Side-chain changes in a nanobody designed against a Ruegeria protein

The target is a Rap1a immunity protein domain-containing protein from Ruegeria, possibly represented here by a single domain.

Target sequence: MRWGSAAAGLLMLVLATPGMVQPAHSGTGLTTGEYKATCALTDDGVPDFCVGYVQAVIDFASITGRACIPDGMPADDVSIVVEAATFDKIGTPGFPSSQPAVTMVLAAINSLFPCDR

Starting nanobody, numbered sequentially along the chain: QVQLVESGGGSVQAGGSLRLSCAASGTIRDIYAMGWFRQAPGKEREGVAALFTFDGSTYYADSVKGRFTVSLDNAKNTVYLQMNSLKPEDTALYYCAAAERLSRRPLSPGKYDYWGQGTQVTVSA

This is the structural model for those sequences.
């Protein structure tokens, strides 16, 4: 007489909490919180990654006509003032740190270098 | 060619206030940064405060944050340093400086092209 009881396994079902929205994450890159933590100006200057990040946004804004950079302003001076203005914008209390950093950099560029019609 | 003239130095007791002025003249269109520096006897010249003329961004040495304020009056071509809650260690010769280029080291004296003669600040205990 062969008696086989299947042992009752307790299945722990982990349900996702209803109404909770995960922050968007993707391969889209740097958040404002990560930018603030990484790219602050120190005695050693600004990391090369951060300089390149800001320069790429400046180039995009200029090429697409979103910003009008004065002729003859040196490229490094444009970058330095955009970096300063970006940190001024993200220095306000309570800003969402998960917001893409590119939006803050673009906001700074638009404040500094608006295009007239 | 830029000329810088400081004024407003003097003697004050600890806890007092002073306002330094730096009047700029000449080719000031070419100036993108203004700075205040100080040198106590036997010490190296150090950055105190700086301002970018394009957007008004300001920078302060940690030793003066919350006590000193740099500002620019474009109409008078004059940079101010408001010094509050002065301490004896603030005693120094204070210099105004101007730069034709921006720098990521705005408190570095090596980045400045033009210098004033200095004004003495003395803070007694």
């Amino acid at each position: 007489m062969r008696w086989g009881s299947a042992a009752a396994g307790l299945l722990m079902l982990v349900l996702a909490t209803p109404g909770m929205v995960q922050p968007a994450h993707s391969g889209t890159g740097l958040t404002t919180g990560e930018y603030k933590a990484t790219c602050a100006l120190t005695d050693d200057g600004v990391p090369d990654f951060c300089v390149g990040y800001v320069q790429a946004v400046i180039d995009f804004a200029s090429i697409t006509g979103r910003a009008c950079i004065p002729d003859g302003m040196p490229a490094d001076d444009v970058s330095i003032v955009v970096e300063a203005a970006t940190f001024d914008k993200i220095g306000t209390p309570g800003f969402p740190s998960s917001q893409p950093a590119v939006t803050m950099v673009l906001a700074a560029i638009n404040s500094l270098f608006p295009c007239d019609r | 060619q830029v000329q810088l003239v400081e004024s407003g130095g003097g003697s004050v007791q600890a806890g007092g206030s002073l306002r330094l002025s730096c009047a700029a003249s000449g080719t000031i269109r070419d100036i993108y940064a203004m700075g205040w520096f100080r040198q106590a006897p036997g010490k190296e010249r150090e950055g105190v405060a700086a301002l970018f003329t394009f957007d008004g961004s300001t920078y302060y040495a940690d030793s003066v944050k919350g006590r000193f304020t740099v500002s620019l009056d474009n109409a008078k071509n004059t940079v101010y340093l408001q010094m509050n809650s002065l301490k004896p260690e603030d005693t120094a010769l204070y210099y105004c400086a101007a730069a034709e280029r921006l720098s990521r080291r705005p408190l570095s004296p090596g980045k400045y092209d033009y210098w004033g003669q200095g004004t003495q600040v003395t803070v007694s205990a």

All structures and changes in binding described here are predicted rather than measured.

Our calculations indicate that Ser103→Met, in the binder's CDR3, strongly disfavors complex formation. The serine only grazes target Ile80, yet with methionine no reliable binding pose emerges. There may be little room for a long side chain here.

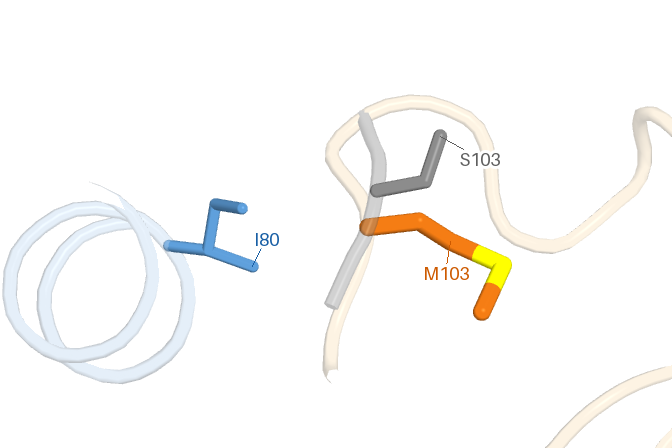
Ser103→Met beside target Ile80, with the old side chain in gray, the new in orange and target residues in blue, as in all close-ups. Dashes in these pictures mark polar contacts in a single prediction; some don't hold up in repeat predictions, and the text doesn't count them.

Introducing Phe54→Leu into CDR2 increases the predicted affinity. Phenylalanine lies against target Met73, Val81, Leu112 and Phe113, whereas leucine keeps only Val81. However, binder Asp55 now rests on target Ala85 and hydrogen-bonds to its backbone, suggesting that the smaller residue lets the loop settle differently. This design becomes the running best.

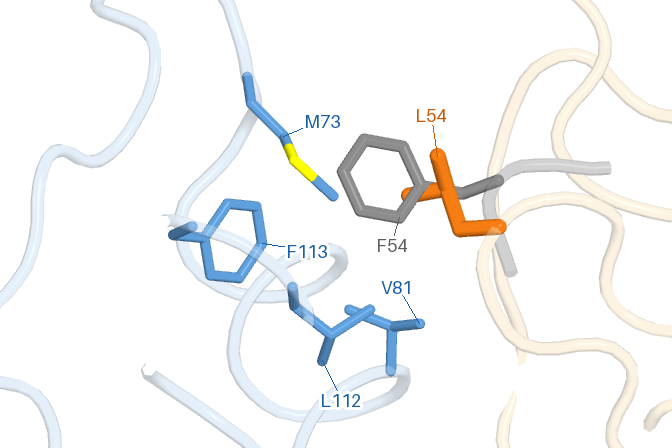
Phe54→Leu with target Met73, Val81, Leu112 and Phe113.

When Ser103→Gly is introduced, the modelled complex is far weaker, with no dependable pose. Losing serine's marginal contact with target Ile80 hardly explains this. Glycine may make CDR3 too flexible, and serine is retained.

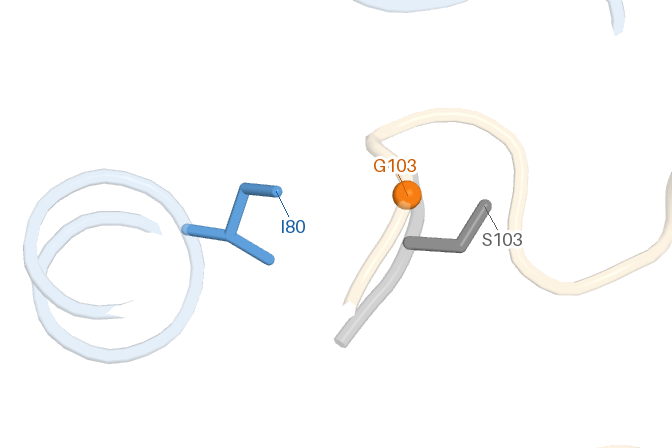
Ser103→Gly beside target Ile80.

The binder bearing both Ser57→Asp and Tyr59→Ile in CDR2 is predicted to fall far short of the running best. Ser57 hydrogen-bonds to target Asp88 and the backbone of Ala84, while Tyr59 leans on target Leu41. The double mutant cannot be placed with confidence. Repulsion from Asp88 and lost aromatic packing are both plausible causes, which this trial cannot separate.

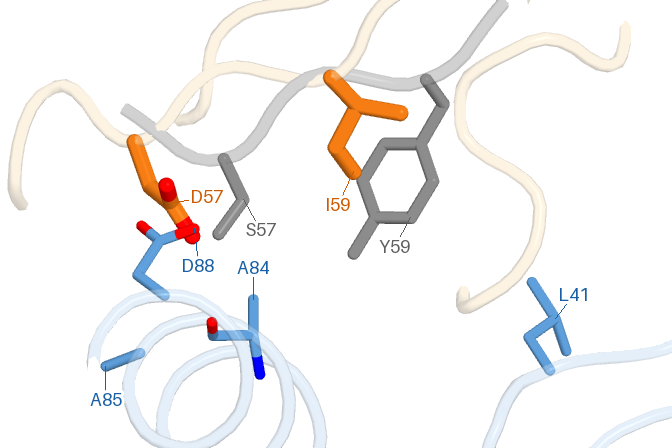
Ser57→Asp and Tyr59→Ile with target Leu41, Ala84, Ala85 and Asp88.

Calculations indicate that Arg101→Lys in CDR3 disfavors complex formation. Arginine lies along target Pro74 and Asp77 and forms a salt bridge with the latter, which lysine scarcely reaches. A new hydrogen bond from binder Arg104 to target Ser79 does not compensate. Since the charge is conserved, arginine's length and broad guanidinium group probably matter.

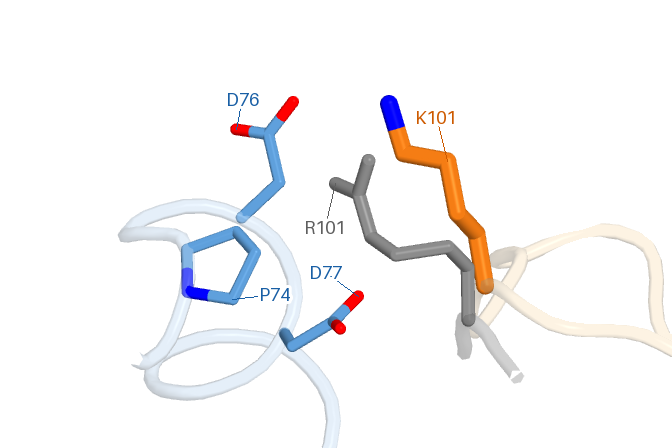
Arg101→Lys with target Pro74, Asp76 and Asp77.

Introducing Glu100→Phe into CDR3 leaves the predicted affinity essentially unchanged. Both side chains make only glancing contact with target Asp77, which may explain why exchanging an acid for an aromatic ring matters so little. Glutamate is kept.

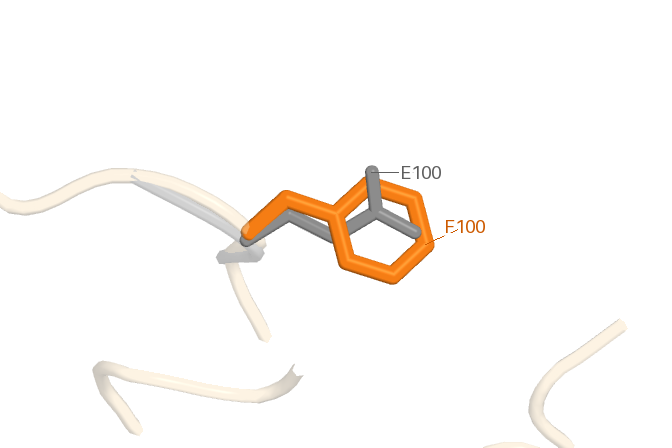
Glu100→Phe, with no target residue near enough to be drawn.

When CDR3 receives Leu102→Arg, the complex is predicted to be much weaker. Leucine nestles against Asp77, Ile80 and Val81 on a target helix, and its backbone hydrogen-bonds to Asp77. Arginine yields no credible pose, probably because a long, charged side chain suits this largely nonpolar patch poorly, despite the nearby acid.

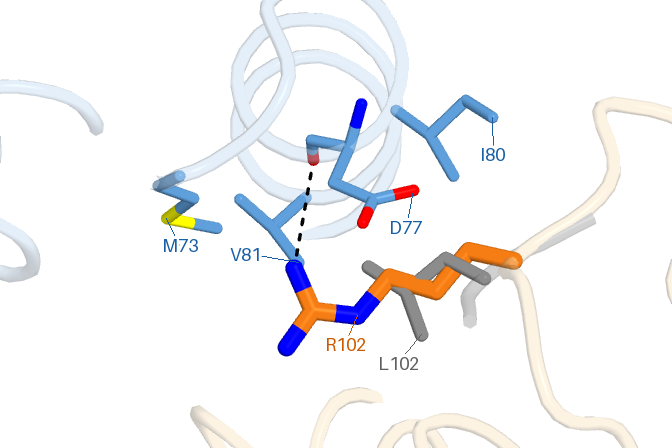
Leu102→Arg with target Met73, Asp77, Ile80 and Val81.

The binder bearing Asp55→Trp in CDR2 performs much like the running best in the predictions. Aspartate contacts target Val81 and Ala85 and bonds to the Ala85 backbone, but sits near the like charge of Asp88. Tryptophan instead lies against Ala85, Ser111 and Leu112 and hydrogen-bonds to Asp88. Gains and losses appear to cancel, and the mutation is not adopted.

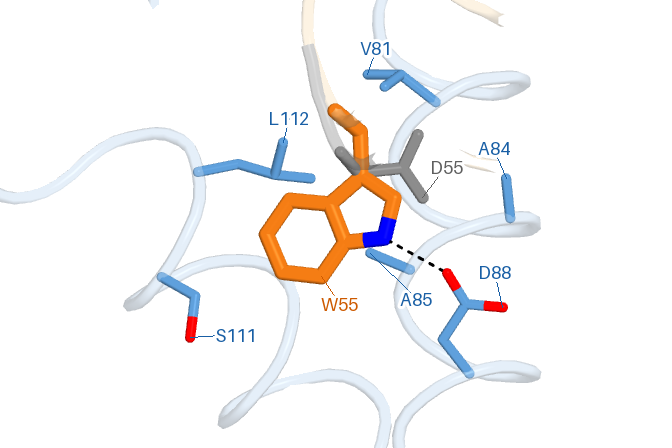
Asp55→Trp with target Val81, Ala84, Ala85, Asp88, Ser111 and Leu112.

Our calculations indicate that Arg104→Ala in CDR3 heavily disfavors association. Arginine stretches across target Val46, Val51 and Ile80 and forms a salt bridge with Glu83. Alanine can supply neither the long hydrocarbon stem nor the charge, which likely explains why no trustworthy pose is found.

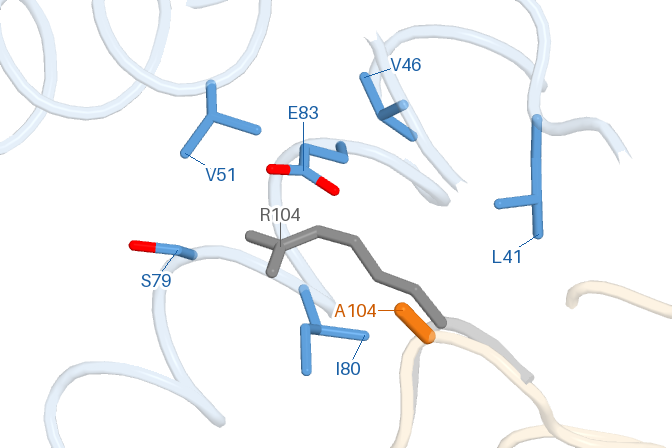
Arg104→Ala, overlaid on the earlier design's pose, with target Leu41, Val46, Val51, Ser79, Ile80 and Glu83.

Introducing Phe52→Pro into CDR2 sharply decreases the predicted affinity. The phenyl ring covers target Ile80 and Ala84, whereas the proline variant has no well-defined placement. Proline both removes this nonpolar cover and constrains the backbone, and either effect could be responsible.

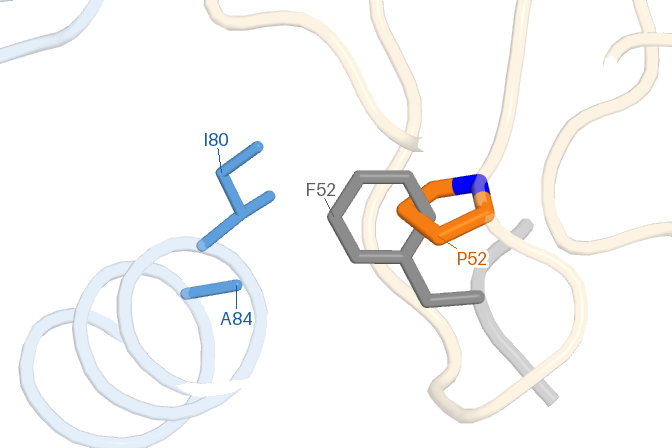
Phe52→Pro with target Ile80 and Ala84.

When Ser57→Ile is introduced, the modelled complex is tighter. Serine's hydrogen bonds to target Ala84 and Asp88 give way to packing against Ala84, Ala85 and Asp88, and the exposed alanines plausibly suit a nonpolar partner. Binder Leu54, Asp55 and Arg105 also gain contact with target Phe113, Leu112 and Leu41, respectively. Although Asp55 loses Val81 and its bond to Ala85, and binder Tyr32 leaves target Asp77, this design becomes the running best.

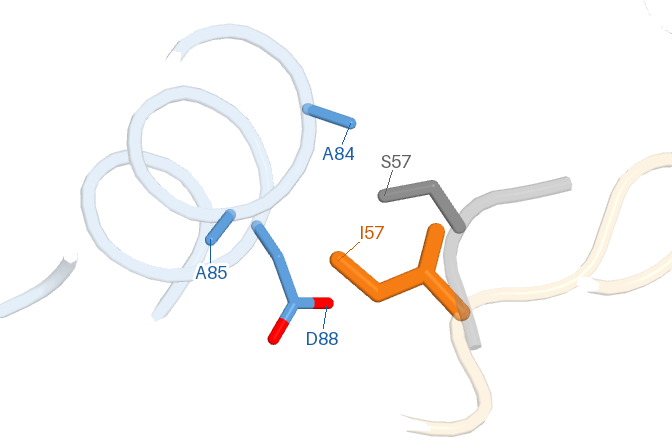
Ser57→Ile with target Ala84, Ala85 and Asp88.

The binder bearing Leu102→Arg, now alongside Ile57, is predicted to underperform the running best by a wide margin. Leucine's contacts with target Asp77, Ile80 and Val81 are the same as before, and arginine again gives no reliable pose. The change in CDR2 does not appear to relieve the mismatch.

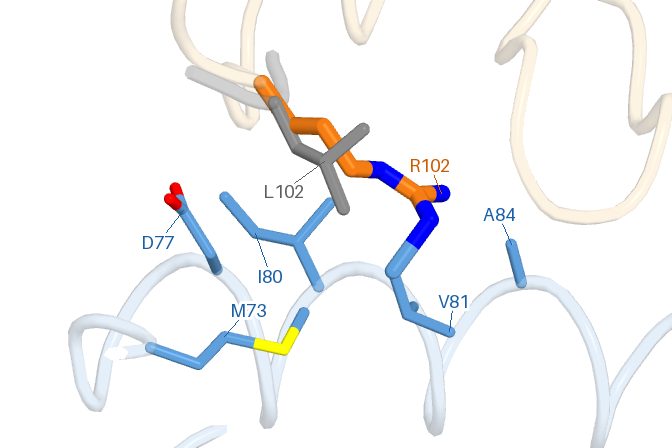
Leu102→Arg with target Met73, Asp77, Ile80, Val81 and Ala84.

Calculations indicate that Arg101→Ser and Arg105→Thr, made together in CDR3, disfavor complex formation. Ser101 loses target Pro74 and the salt bridge, only brushing Asp77. Arg105 rests on target Leu41 and hydrogen-bonds to the backbone of Thr42, whereas threonine makes no lasting contact. Both replacements seem too short, although their separate costs are unknown.

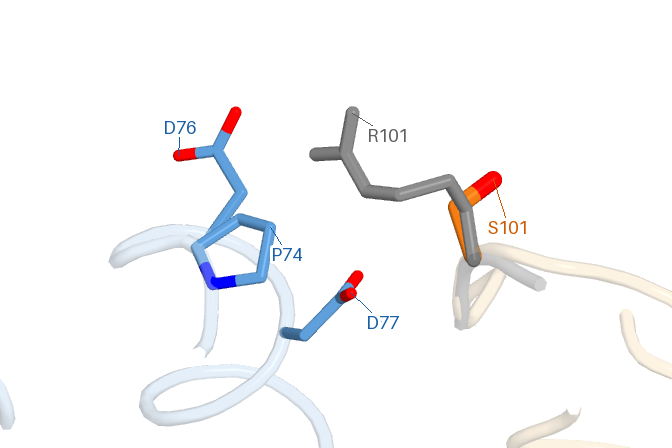
Arg101→Ser with target Pro74, Asp76 and Asp77.

Introducing Leu102→Thr together with Arg105→Leu decreases the predicted affinity. Threonine preserves leucine's contacts and adds a hydrogen bond to target Asp77, but Leu105 loses the bond to Thr42 and hardly meets Leu41. Binder Arg104 gains packing on target Glu83, while binder Phe52 loses Ile80. Either mutation could account for the decline, and neither is kept.

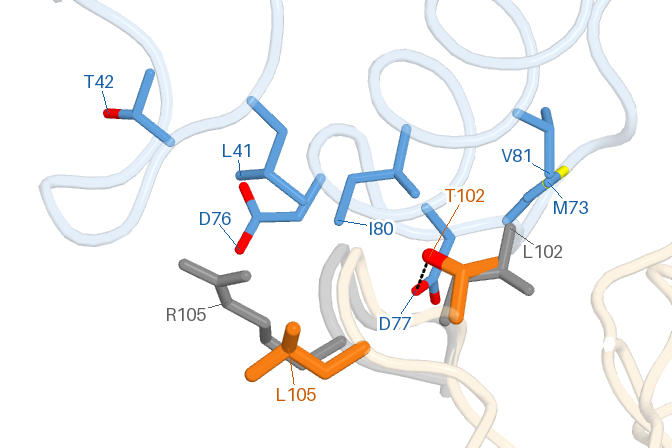
Leu102→Thr and Arg105→Leu with target Leu41, Thr42, Met73, Asp76, Asp77, Ile80 and Val81.

When Tyr32→Met in CDR1 and Asp55→Trp are introduced together, the predicted complex is tighter. Tyr32 rests on target Met73, whereas methionine only skims Met73 and Asp77. Asp55 contacts just Leu112, but tryptophan spreads over Met73, Val81, Leu112 and Phe113 and hydrogen-bonds to the Leu112 backbone. It thus occupies the hydrophobic patch once covered by Phe54, while binder Leu54 withdraws from it and Phe52 loses target Ala84. Tryptophan alone was neutral earlier, so the gain may depend on Met32, Ile57 or both. Both mutations enter the running best.

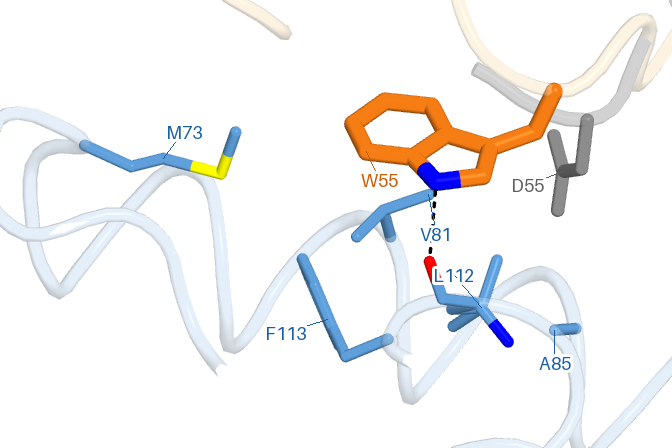
Asp55→Trp with target Met73, Val81, Ala85, Leu112 and Phe113.

The binder bearing Ile57→Val is predicted to perform far below the running best. Valine, shorter by one carbon, keeps target Ala84 but loses Ala85. Further away, binder Arg104 and Arg105 leave target Leu41, and Arg105 loses its bond to Thr42. New contacts from binder Tyr59 to Leu41, and from Arg104 to Val51 and Ser79, do not compensate. The large penalty may therefore reflect a shift across the interface.

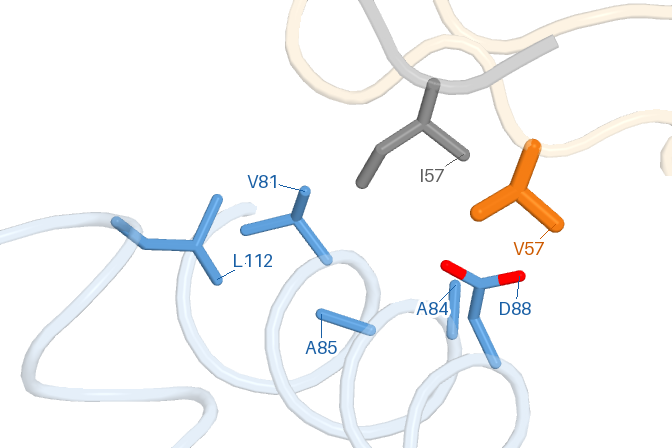
Ile57→Val with target Val81, Ala84, Ala85, Asp88 and Leu112.

Our calculations indicate that Ser103→Asp is roughly neutral toward complex formation. Aspartate, like serine, has only slight contact with target Ile80. Taken with methionine and glycine, this suggests that a short polar side chain serves the shape of the loop, though the contacts cannot establish it. Serine is retained.

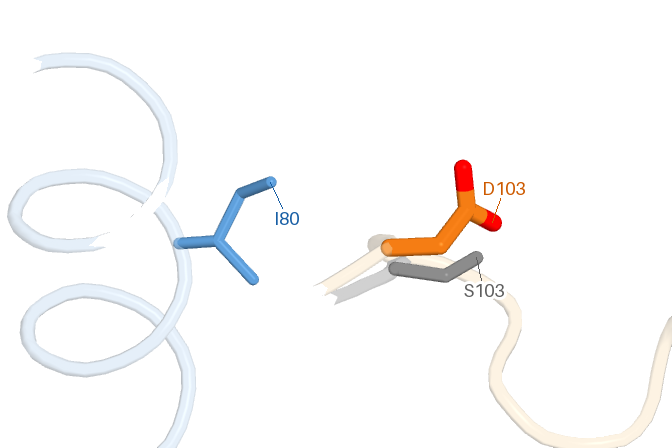
Ser103→Asp beside target Ile80.

The best design overall carries Tyr32→Met, Phe54→Leu, Asp55→Trp and Ser57→Ile. It is predicted to bind far better than the starting nanobody, and its interface is modelled with confidence.

Final sequence: QVQLVESGGGSVQAGGSLRLSCAASGTIRDIMAMGWFRQAPGKEREGVAALFTLWGITYYADSVKGRFTVSLDNAKNTVYLQMNSLKPEDTALYYCAAAERLSRRPLSPGKYDYWGQGTQVTVSA

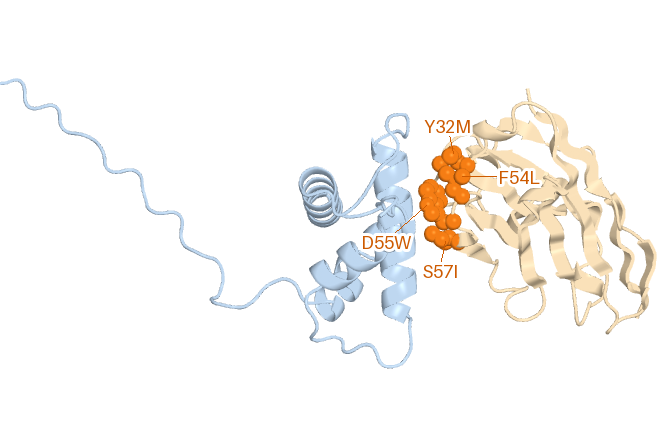
The final complex, with the target in pale blue, the binder in pale orange and side chains that differ from the start as orange spheres.

The predictions favor a binder that covers the target helix from Asp77 to Ala85 with nonpolar side chains: Phe52 and Leu102 over Ile80 and Val81, and Ile57 over Ala84 and Ala85. In the company of Met32, Leu54 and Ile57, they also favor Trp55 on the adjoining patch of target Met73, Val81, Leu112 and Phe113. Around this core, binder Arg101 and Arg104 pair with target Asp77 and Glu83 while packing along their length. Arg105 reaches the target loop at Leu41 and Thr42, although its contribution is never isolated.

The same predictions argue against shortening these arginines, even to lysine at 101, and against arginine at 102, proline at 52 or valine at 57. Position 103 appears to need a short polar residue rather than methionine or glycine, despite lying at the margin of the interface.